# A helical minibinder on the RNase III domain of Xylella fastidiosa

On the RNase III domain of Xylella fastidiosa Ribonuclease 3, several helices and their adjoining loops form a patch of leucines and isoleucines, bordered by polar and charged side chains. A 67-residue minibinder was modelled across this surface, covering it with two helices. All structures and binding effects described here were computed, not measured.

Target sequence: ASDYQQRIGYVFTDPSLLLQALRHRSAGTPHNERLEFLGDSVVNLLIAEALFQRWPRADEGALTRARSELVRETSLASIARTMQLGEQLILGPGELKSGGHRRDSILADAVEAVIAAIYLDAD

Starting binder: RRAASLRRAAHKIAIMMYRAQYSVIMKDKRLLKSGKAKGKKRKETEKELADAQTNHAIAAELVEFLQ

Predicted starting complex, target first:
């Protein structure tokens, strides 16, 4: 887990936040679902703000479409794969056996959870 | 300090999106060039590639803007 902090470029003050972000509900508590909930909002806010500032003359529809494409499940799963997040996930045995560490939904949720964990820890 | 922290977080996210979309572009270009994607799969791959190229360009602009 400590090597993984270096890969994402953030070192946690409270490493339990990272561990929670990496735990799928199949592996018990504390799992990442509440962090995923928060992380969805954080990612959308940060990307929306960046788009808004970068393209001040773009209409709302264009901004909404760009944000949606950048933060949708397949995009977040691709980010997870680039970060090799699947290898770091804490999954229950059944979920791991069924290939959960490669599933788009689980990977995307974990990305959001990690971003939420960083958001909470960075302050 | 919080505004600076949020900008750094947004910059890191944009870099990750840029790299992820580049990876999709390269994968899809190889698949299409190989000729192994046919019919429905080819159309899906072409759409994925076009979307990734657009998203890669947007991410690149955000990376430049936020640095």
């Amino acid at each position: 887990a400590s090597d993984y902090q270096q890969r994402i470029g953030y070192v946690f003050t409270d490493p339990s936040l990272l561990l929670q972000a990496l735990r799928h509900r199949s592996a018990g508590t504390p799992h990442n679902e509440r962090l995923e909930f928060l992380g969805d909002s954080v990612v959308n806010l940060l990307i929306a703000e960046a788009l808004f500032q970068r393209w001040p003359r773009a209409d709302e529809g264009a901004l909404t479409r760009a944000r949606s494409e950048l933060v949708r499940e397949t995009s977040l799963a691709s980010i997870a794969r680039t970060m090799q997040l699947g290898e770091q996930l804490i999954l229950g045995p059944g979920e791991l056996k069924s290939g959960g560490h490669r599933r788009d939904s689980i990977l995307a949720d974990a990305v959001e959870a990690v971003i939420a964990a960083i958001y909470l820890d960075a302050d | 300090r919080r505004a600076a922290s949020l900008r750094r977080a947004a910059h890191k996210i944009a870099i990750m999106m840029y790299r992820a979309q580049y990876s999709v572009i390269m994968k899809d270009k190889r698949l299409l060039k190989s000729g192994k994607a046919k019919g429905k799969k080819r159309k899906e791959t072409e759409k994925e590639l076009a979307d990734a190229q657009t998203n890669h360009a947007i991410a690149a602009e955000l990376v430049e803007f936020l640095q």

Each design carried one mutation in the binder and was compared with the reference, meaning the best design up to that point. The starting binder was the first reference.

## Contacts along both helices

Leu62→Lys changed a residue on the binder's second helix that nestled among the target's Ala50, Leu51, Arg54 and Trp55. Predicted affinity decreased. The variant could not be placed on the target with confidence, but a charged amine would probably be unwelcome in this largely nonpolar niche, especially beside an arginine.

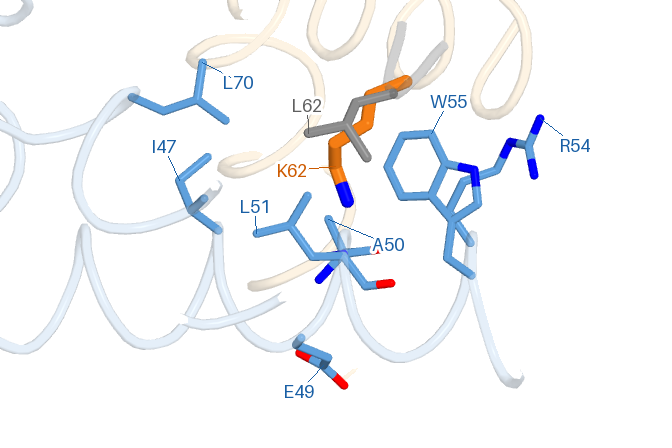
Leu62→Lys laid onto the reference pose near target Ala50, Leu51, Arg54 and Trp55, with the old side chain gray, the new one orange and target residues blue. Only one of the repeated predictions is pictured each time, with dashes for its possible hydrogen bonds; the text goes by what most predictions agree on, which may be fewer bonds.

On the first helix, Ala20→His replaced a methyl group that rested against the target's Ser78 and Ile79. This design had lower predicted affinity. Its binding position was uncertain, and one plausible reading is that the ring needed more room than the site offered.

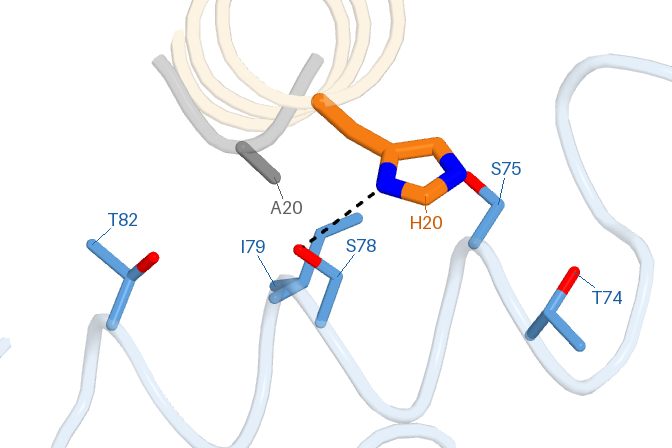
Ala20→His with target Ser75, Ser78, Ile79 and Thr82.

Lys12→Leu exchanged a lysine that formed a hydrogen bond to the backbone of the target's Gly9. Predicted affinity increased, and this design became the reference. The leucine only grazed the target's Ile8, Gly9 and Tyr10, and a hydrogen bond between binder Gln21 and target Ser75 disappeared, so the contacts do not explain the gain. Leucine may simply be easier than a charged lysine to shield from water at this edge.

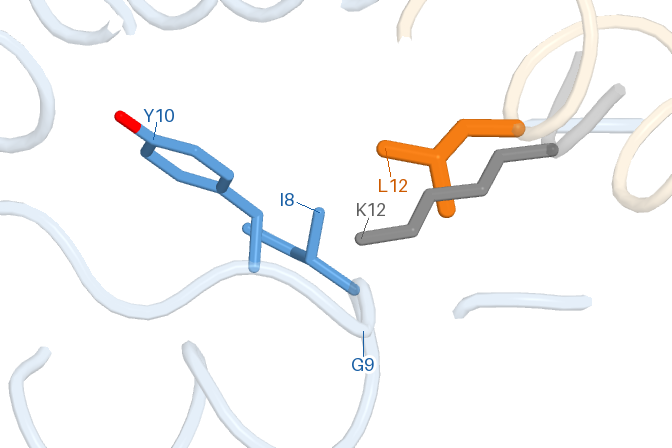
Lys12→Leu beside target Ile8, Gly9 and Tyr10.

## The rim of the interface

Near the end of the binder's second helix, Phe65 lay against the target's Gln53 and Arg54. With Phe65→Arg, predicted affinity was much lower. No reliable pose emerged, though repulsion is a reasonable suspect, since the mutation would have put one arginine next to another.

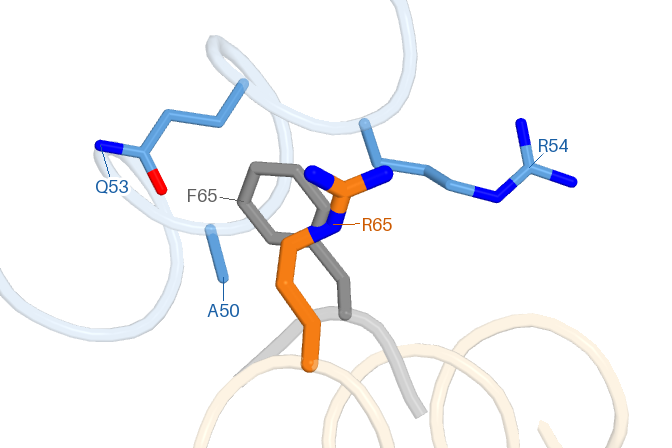
Phe65→Arg with target Ala50, Gln53 and Arg54.

Phe65→Ser swapped the same ring, which covered target Gln53 and Arg54, for a small polar group. Predicted affinity decreased. Serine scarcely reached Arg54, and a new contact elsewhere, between binder Ser5 and target Ala122, did not make up the difference. The side chain was probably too short to lie along the arginine.

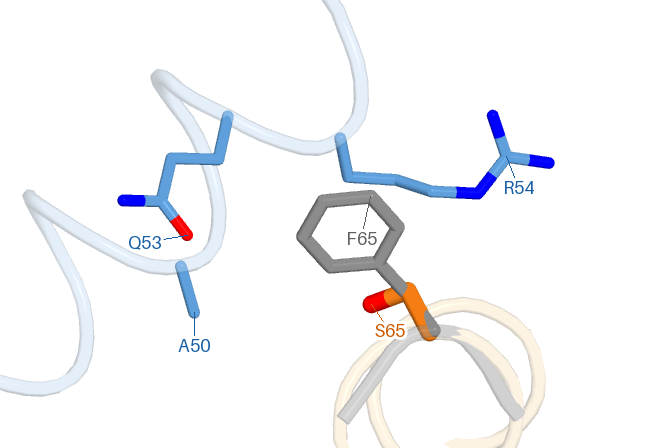
Phe65→Ser near target Ala50, Gln53 and Arg54.

Val24→Lys altered a first-helix residue that just brushed the target's Ser78. The result was lower predicted affinity. Lysine made the same faint contact, leaving no clear structural explanation for the loss.

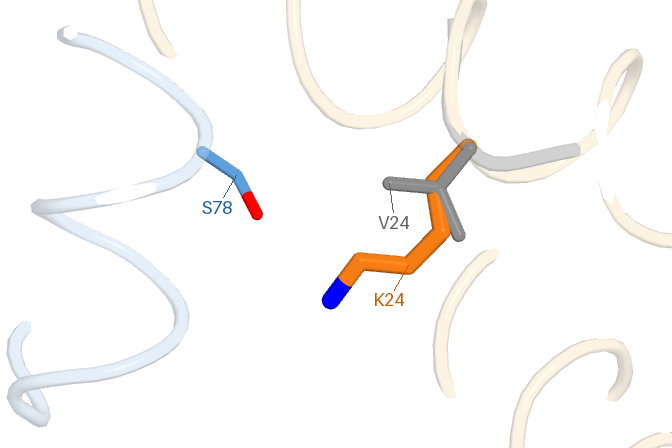
Val24→Lys next to target Ser78.

## The first helix and the hydrophobic patch

Met17→Tyr put an aromatic ring where the binder's methionine had pressed against target Ile47 and Leu70. Predicted affinity decreased sharply. Tyrosine kept the contact with Leu70 and met the target's Ile79, but no longer engaged Ile47. Methionine can bend to follow an uneven nonpolar surface, and a rigid ring with a polar tip likely fitted that surface less well.

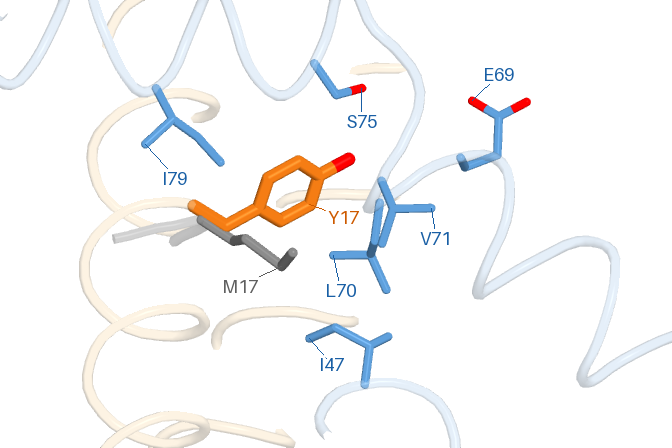
Met17→Tyr among target Ile47, Leu70, Val71 and Ile79.

Two turns earlier on the same helix, Ala9→Leu enlarged a residue that had only slight contact with the target's Leu46. Predicted affinity was much higher, making this the new reference, with both Leu9 and Leu12. Leu9 settled against the target's Leu46, Ile115, Ile118 and Tyr119, while binder Ala10 and Ile13 gave up their contacts with Leu46. The leucine appears to have filled a hydrophobic hollow that alanine left open, burying nonpolar surface on both partners.

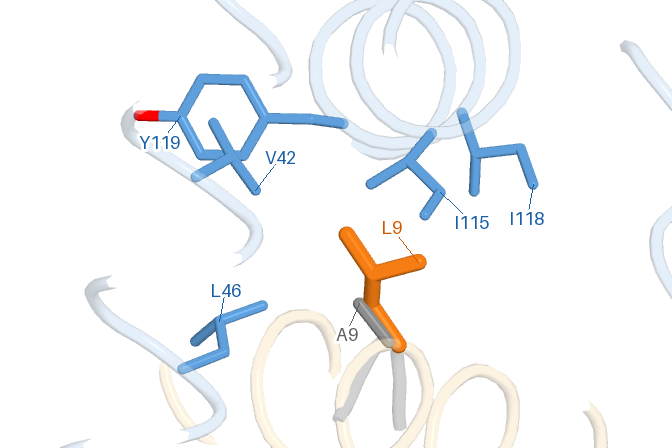
Ala9→Leu with target Leu46, Ile115, Ile118 and Tyr119.

## The end of the second helix

Leu66→Met changed a binder residue that leaned on the target's Ala50. Predicted affinity stayed about the same, and the reference kept its leucine. Methionine touched the same alanine, suggesting that either nonpolar chain could cover this small spot.

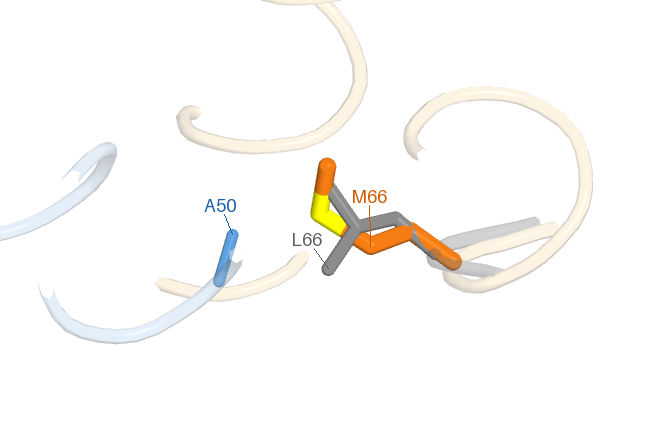
Leu66→Met beside target Ala50.

Next door, Phe65→Met substituted a flexible chain for the ring lying on target Gln53 and Arg54. There was little change in predicted affinity, and the mutation was not kept. Methionine held both contacts and added target Ala50, which binder Leu66 ceased to touch. Packing seems to have been redistributed, with no particular need for an aromatic ring.

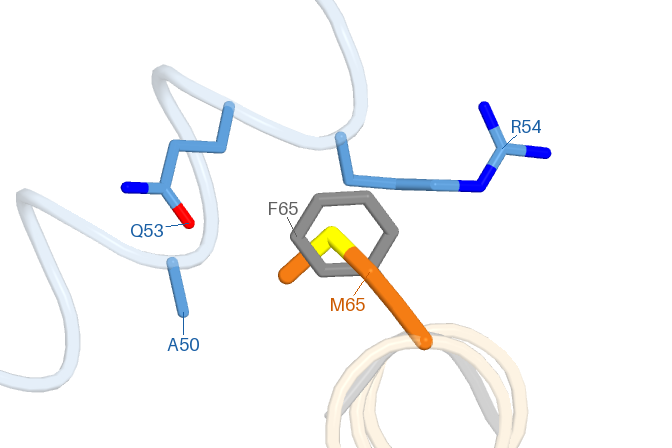
Phe65→Met with target Ala50, Gln53 and Arg54.

## The hollow around binder position 9

Leu9→Trp brought the largest side chain to the site where leucine contacted the target's Leu46, Ile115, Ile118 and Tyr119. Predicted affinity was far lower. The binder shifted, and tryptophan lay against target Ile8, Val114, Ile115 and Ile118, away from Leu46 and Tyr119.

In that pose, binder Arg2 gained a hydrogen bond to the backbone of target Tyr119 and a contact with Ala122, and binder Ser5 met target Tyr10. Further along, binder Leu12, Met16 and Ala20 lost their respective contacts with target Gly9, Met83 and Ser78. The indole was probably too bulky to fit without unseating the helix.

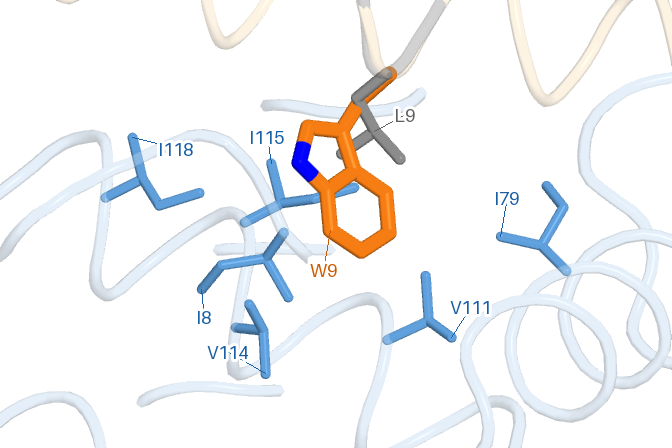
Leu9→Trp, with the reference binder laid onto the new pose, near target Ile8, Val114, Ile115 and Ile118.

Leu9→Ile changed only the branching of the residue facing target Leu46, Ile115, Ile118 and Tyr119. Predicted affinity was essentially unchanged, so Leu9 stayed. Isoleucine retained all of those partners except Ile115, and an aliphatic chain of the same size apparently filled the hollow about as well.

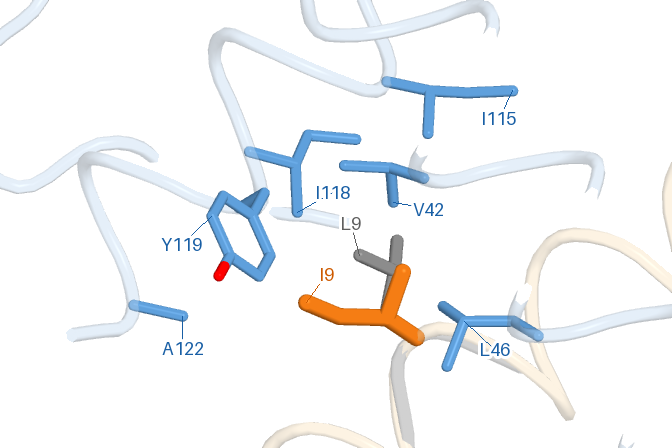
Leu9→Ile among target Leu46, Ile115, Ile118 and Tyr119.

## Around the polar border

The binder's Glu61 formed a salt bridge with target Arg54 and rested on Trp55. Glu61→Gln removed its charge and left predicted affinity about where it was, so the reference stood. Glutamine hydrogen-bonded to Arg54 and still touched Trp55. A neutral hydrogen bond may have sufficed because salt bridges near solvent often contribute little net energy.

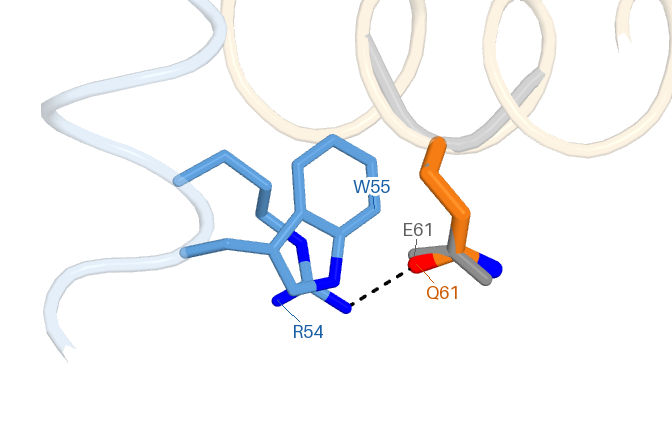
Glu61→Gln with target Arg54 and Trp55.

Phe65→Tyr added a hydroxyl to the ring that covered the target's Gln53 and Arg54. Predicted affinity held steady, and phenylalanine was retained. Tyrosine made the same contacts, its hydroxyl seemingly neither helping nor getting in the way.

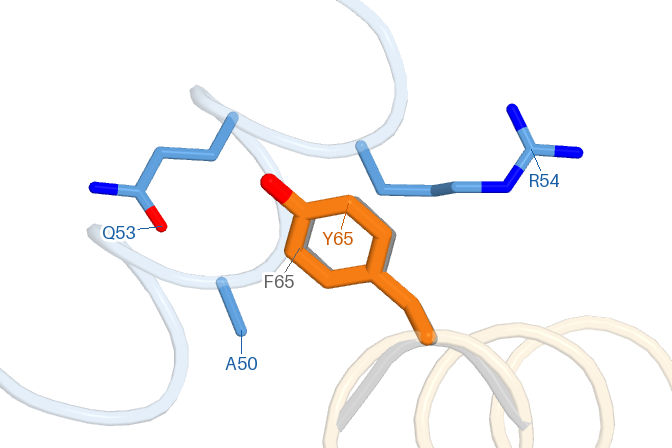
Phe65→Tyr near target Ala50, Gln53 and Arg54.

On the first helix, Gln21→Leu replaced a residue that only skimmed target Ser75 in the reference. The design had similar predicted affinity and was not carried forward. Leucine made a glancing contact with target Leu70, while binder Asn55 traded its packing against Leu70 for a hydrogen bond to target Glu69. The new side chain probably buried too little surface to matter.

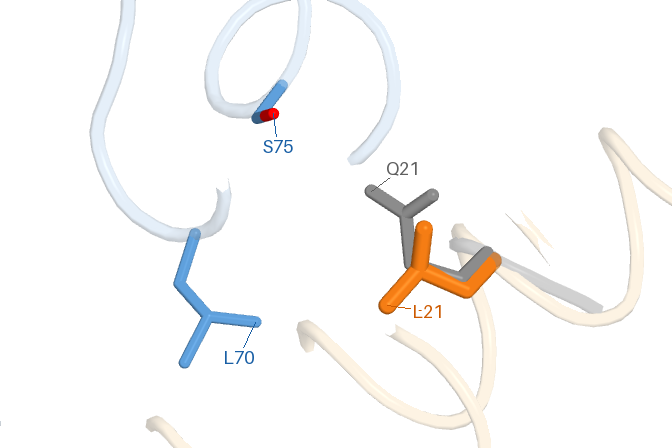
Gln21→Leu with target Leu70 and Ser75.

Phe65→Glu placed a negative charge where the ring had met target Gln53 and Arg54. Predicted affinity hardly moved, and Phe65 remained. Glutamate lay along Arg54, with no salt bridge evident, and binder Leu62 lost its contact with that arginine as binder Ala10 regained one with target Leu46. Taken together, the variants at position 65 suggest a need for enough length to reach Arg54 without a positive charge, although serine and arginine were tested on an earlier reference.

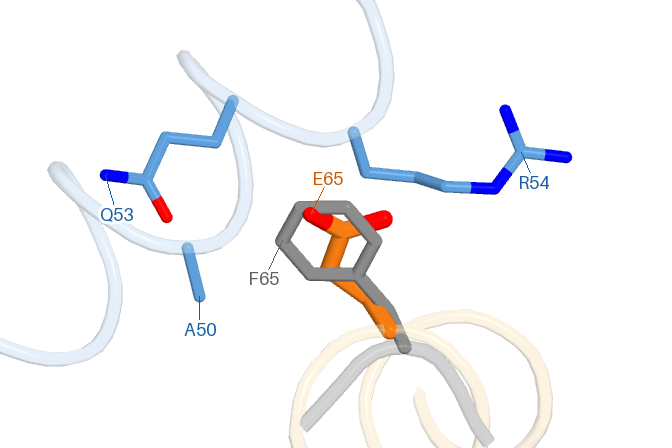
Phe65→Glu beside target Ala50, Gln53 and Arg54.

Ile58→Ala trimmed a second-helix side chain that sat against the target's Trp55. Predicted affinity was comparable, and the reference kept isoleucine. Alanine was almost out of reach of the tryptophan, so the original contact may have contributed little, perhaps because binder Glu61 and Leu62 also covered that ring.

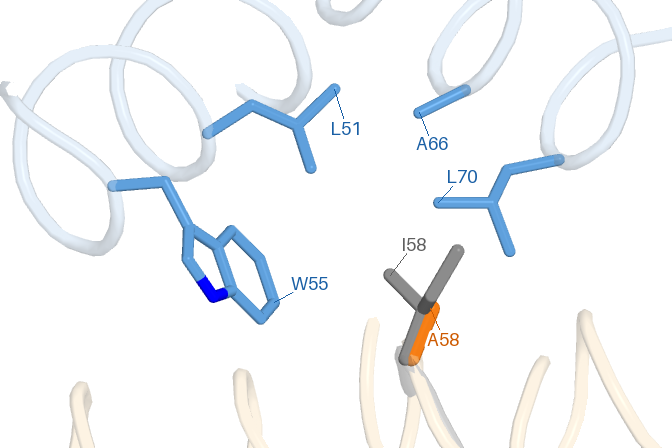
Ile58→Ala with target Leu51, Trp55, Ala66 and Leu70.

## The inner face of the first helix

Ala20→Leu introduced a larger nonpolar group where alanine sat against the target's Ser78 and Ile79. Predicted affinity decreased steeply. Leucine touched both residues and also target Ser75, but binder Leu12 lost the contact it made with target Gly9 in the reference. Since histidine had also fared poorly here, the helix likely passes too close to the target to accommodate a large side chain.

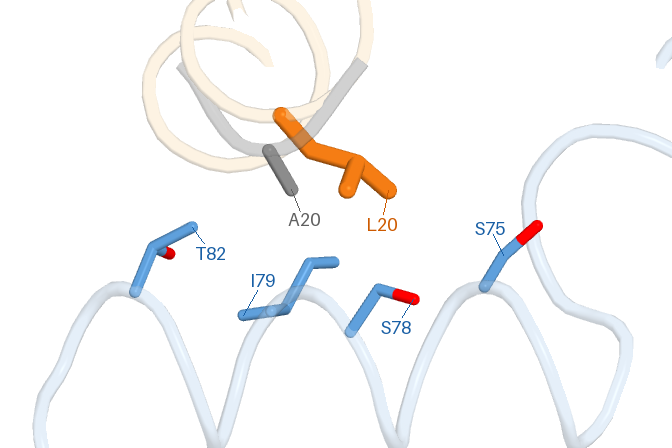
Ala20→Leu near target Ser75, Ser78, Ile79 and Thr82.

Leu9→Tyr set a phenol ring in place of the leucine enclosed by target Leu46, Ile115, Ile118 and Tyr119. The design had much lower predicted affinity. Of those partners, tyrosine kept only Ile118, and it reached over to target Ala122. Binder Met16 picked up target Ile8, while binder Leu12 parted from target Gly9. Like tryptophan, this long, flat side chain seems to have been a poor match for a compact hollow.

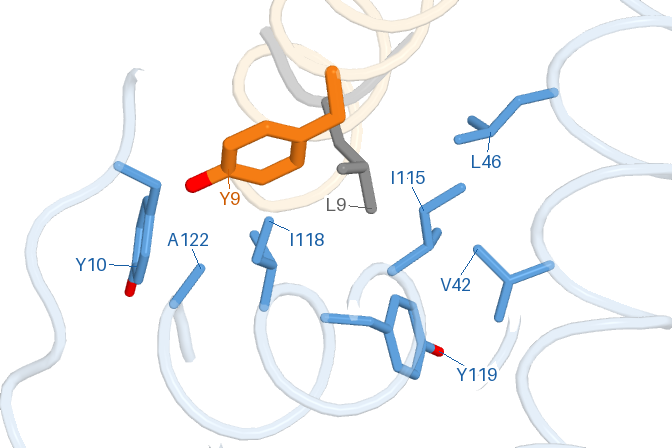
Leu9→Tyr with target Leu46, Ile115, Ile118, Tyr119 and Ala122.

## The interface as a whole

The best design of the series combined Lys12→Leu and Ala9→Leu. Its predicted affinity was much higher than that of the starting binder, and its interface was modelled with confidence.

Final binder: RRAASLRRLAHLIAIMMYRAQYSVIMKDKRLLKSGKAKGKKRKETEKELADAQTNHAIAAELVEFLQ

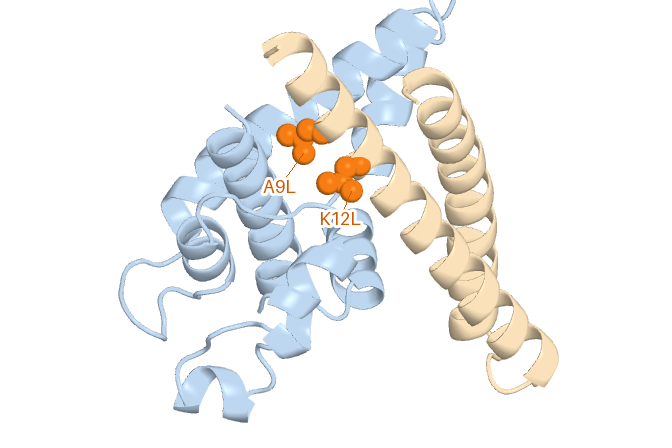
The final complex, with the target pale blue, the binder pale orange and the side chains from Ala9→Leu and Lys12→Leu shown as orange spheres.

On the binder's first helix, the predictions favor nonpolar side chains sized to the available space. Position 9 did best with leucine or isoleucine in the hollow lined by target Leu46, Ile115, Ile118 and Tyr119, where alanine seemed too small and tyrosine and tryptophan too large. Methionine was preferred to tyrosine at position 17, over target Ile47 and Leu70, and alanine to histidine or leucine at position 20, against target Ser78 and Ile79. Leucine at 12 and valine at 24 both ranked above lysine, for less obvious reasons. Binder Arg2, Leu6, Ile13 and Met16 also contacted the target but were not varied.

On the second helix, the predictions favor keeping Leu62 in the niche by target Leu51 and Trp55, and giving position 65 a side chain that can lie along target Arg54, whether phenylalanine, tyrosine, methionine or glutamate. Binder positions 58, 61 and 66, like 21 on the first helix, each tolerated the one substitution tried. The changes to avoid, by these predictions, are positive charge at binder positions 62 and 65, a side chain as short as serine at 65, and excess bulk at 9, 17 and 20.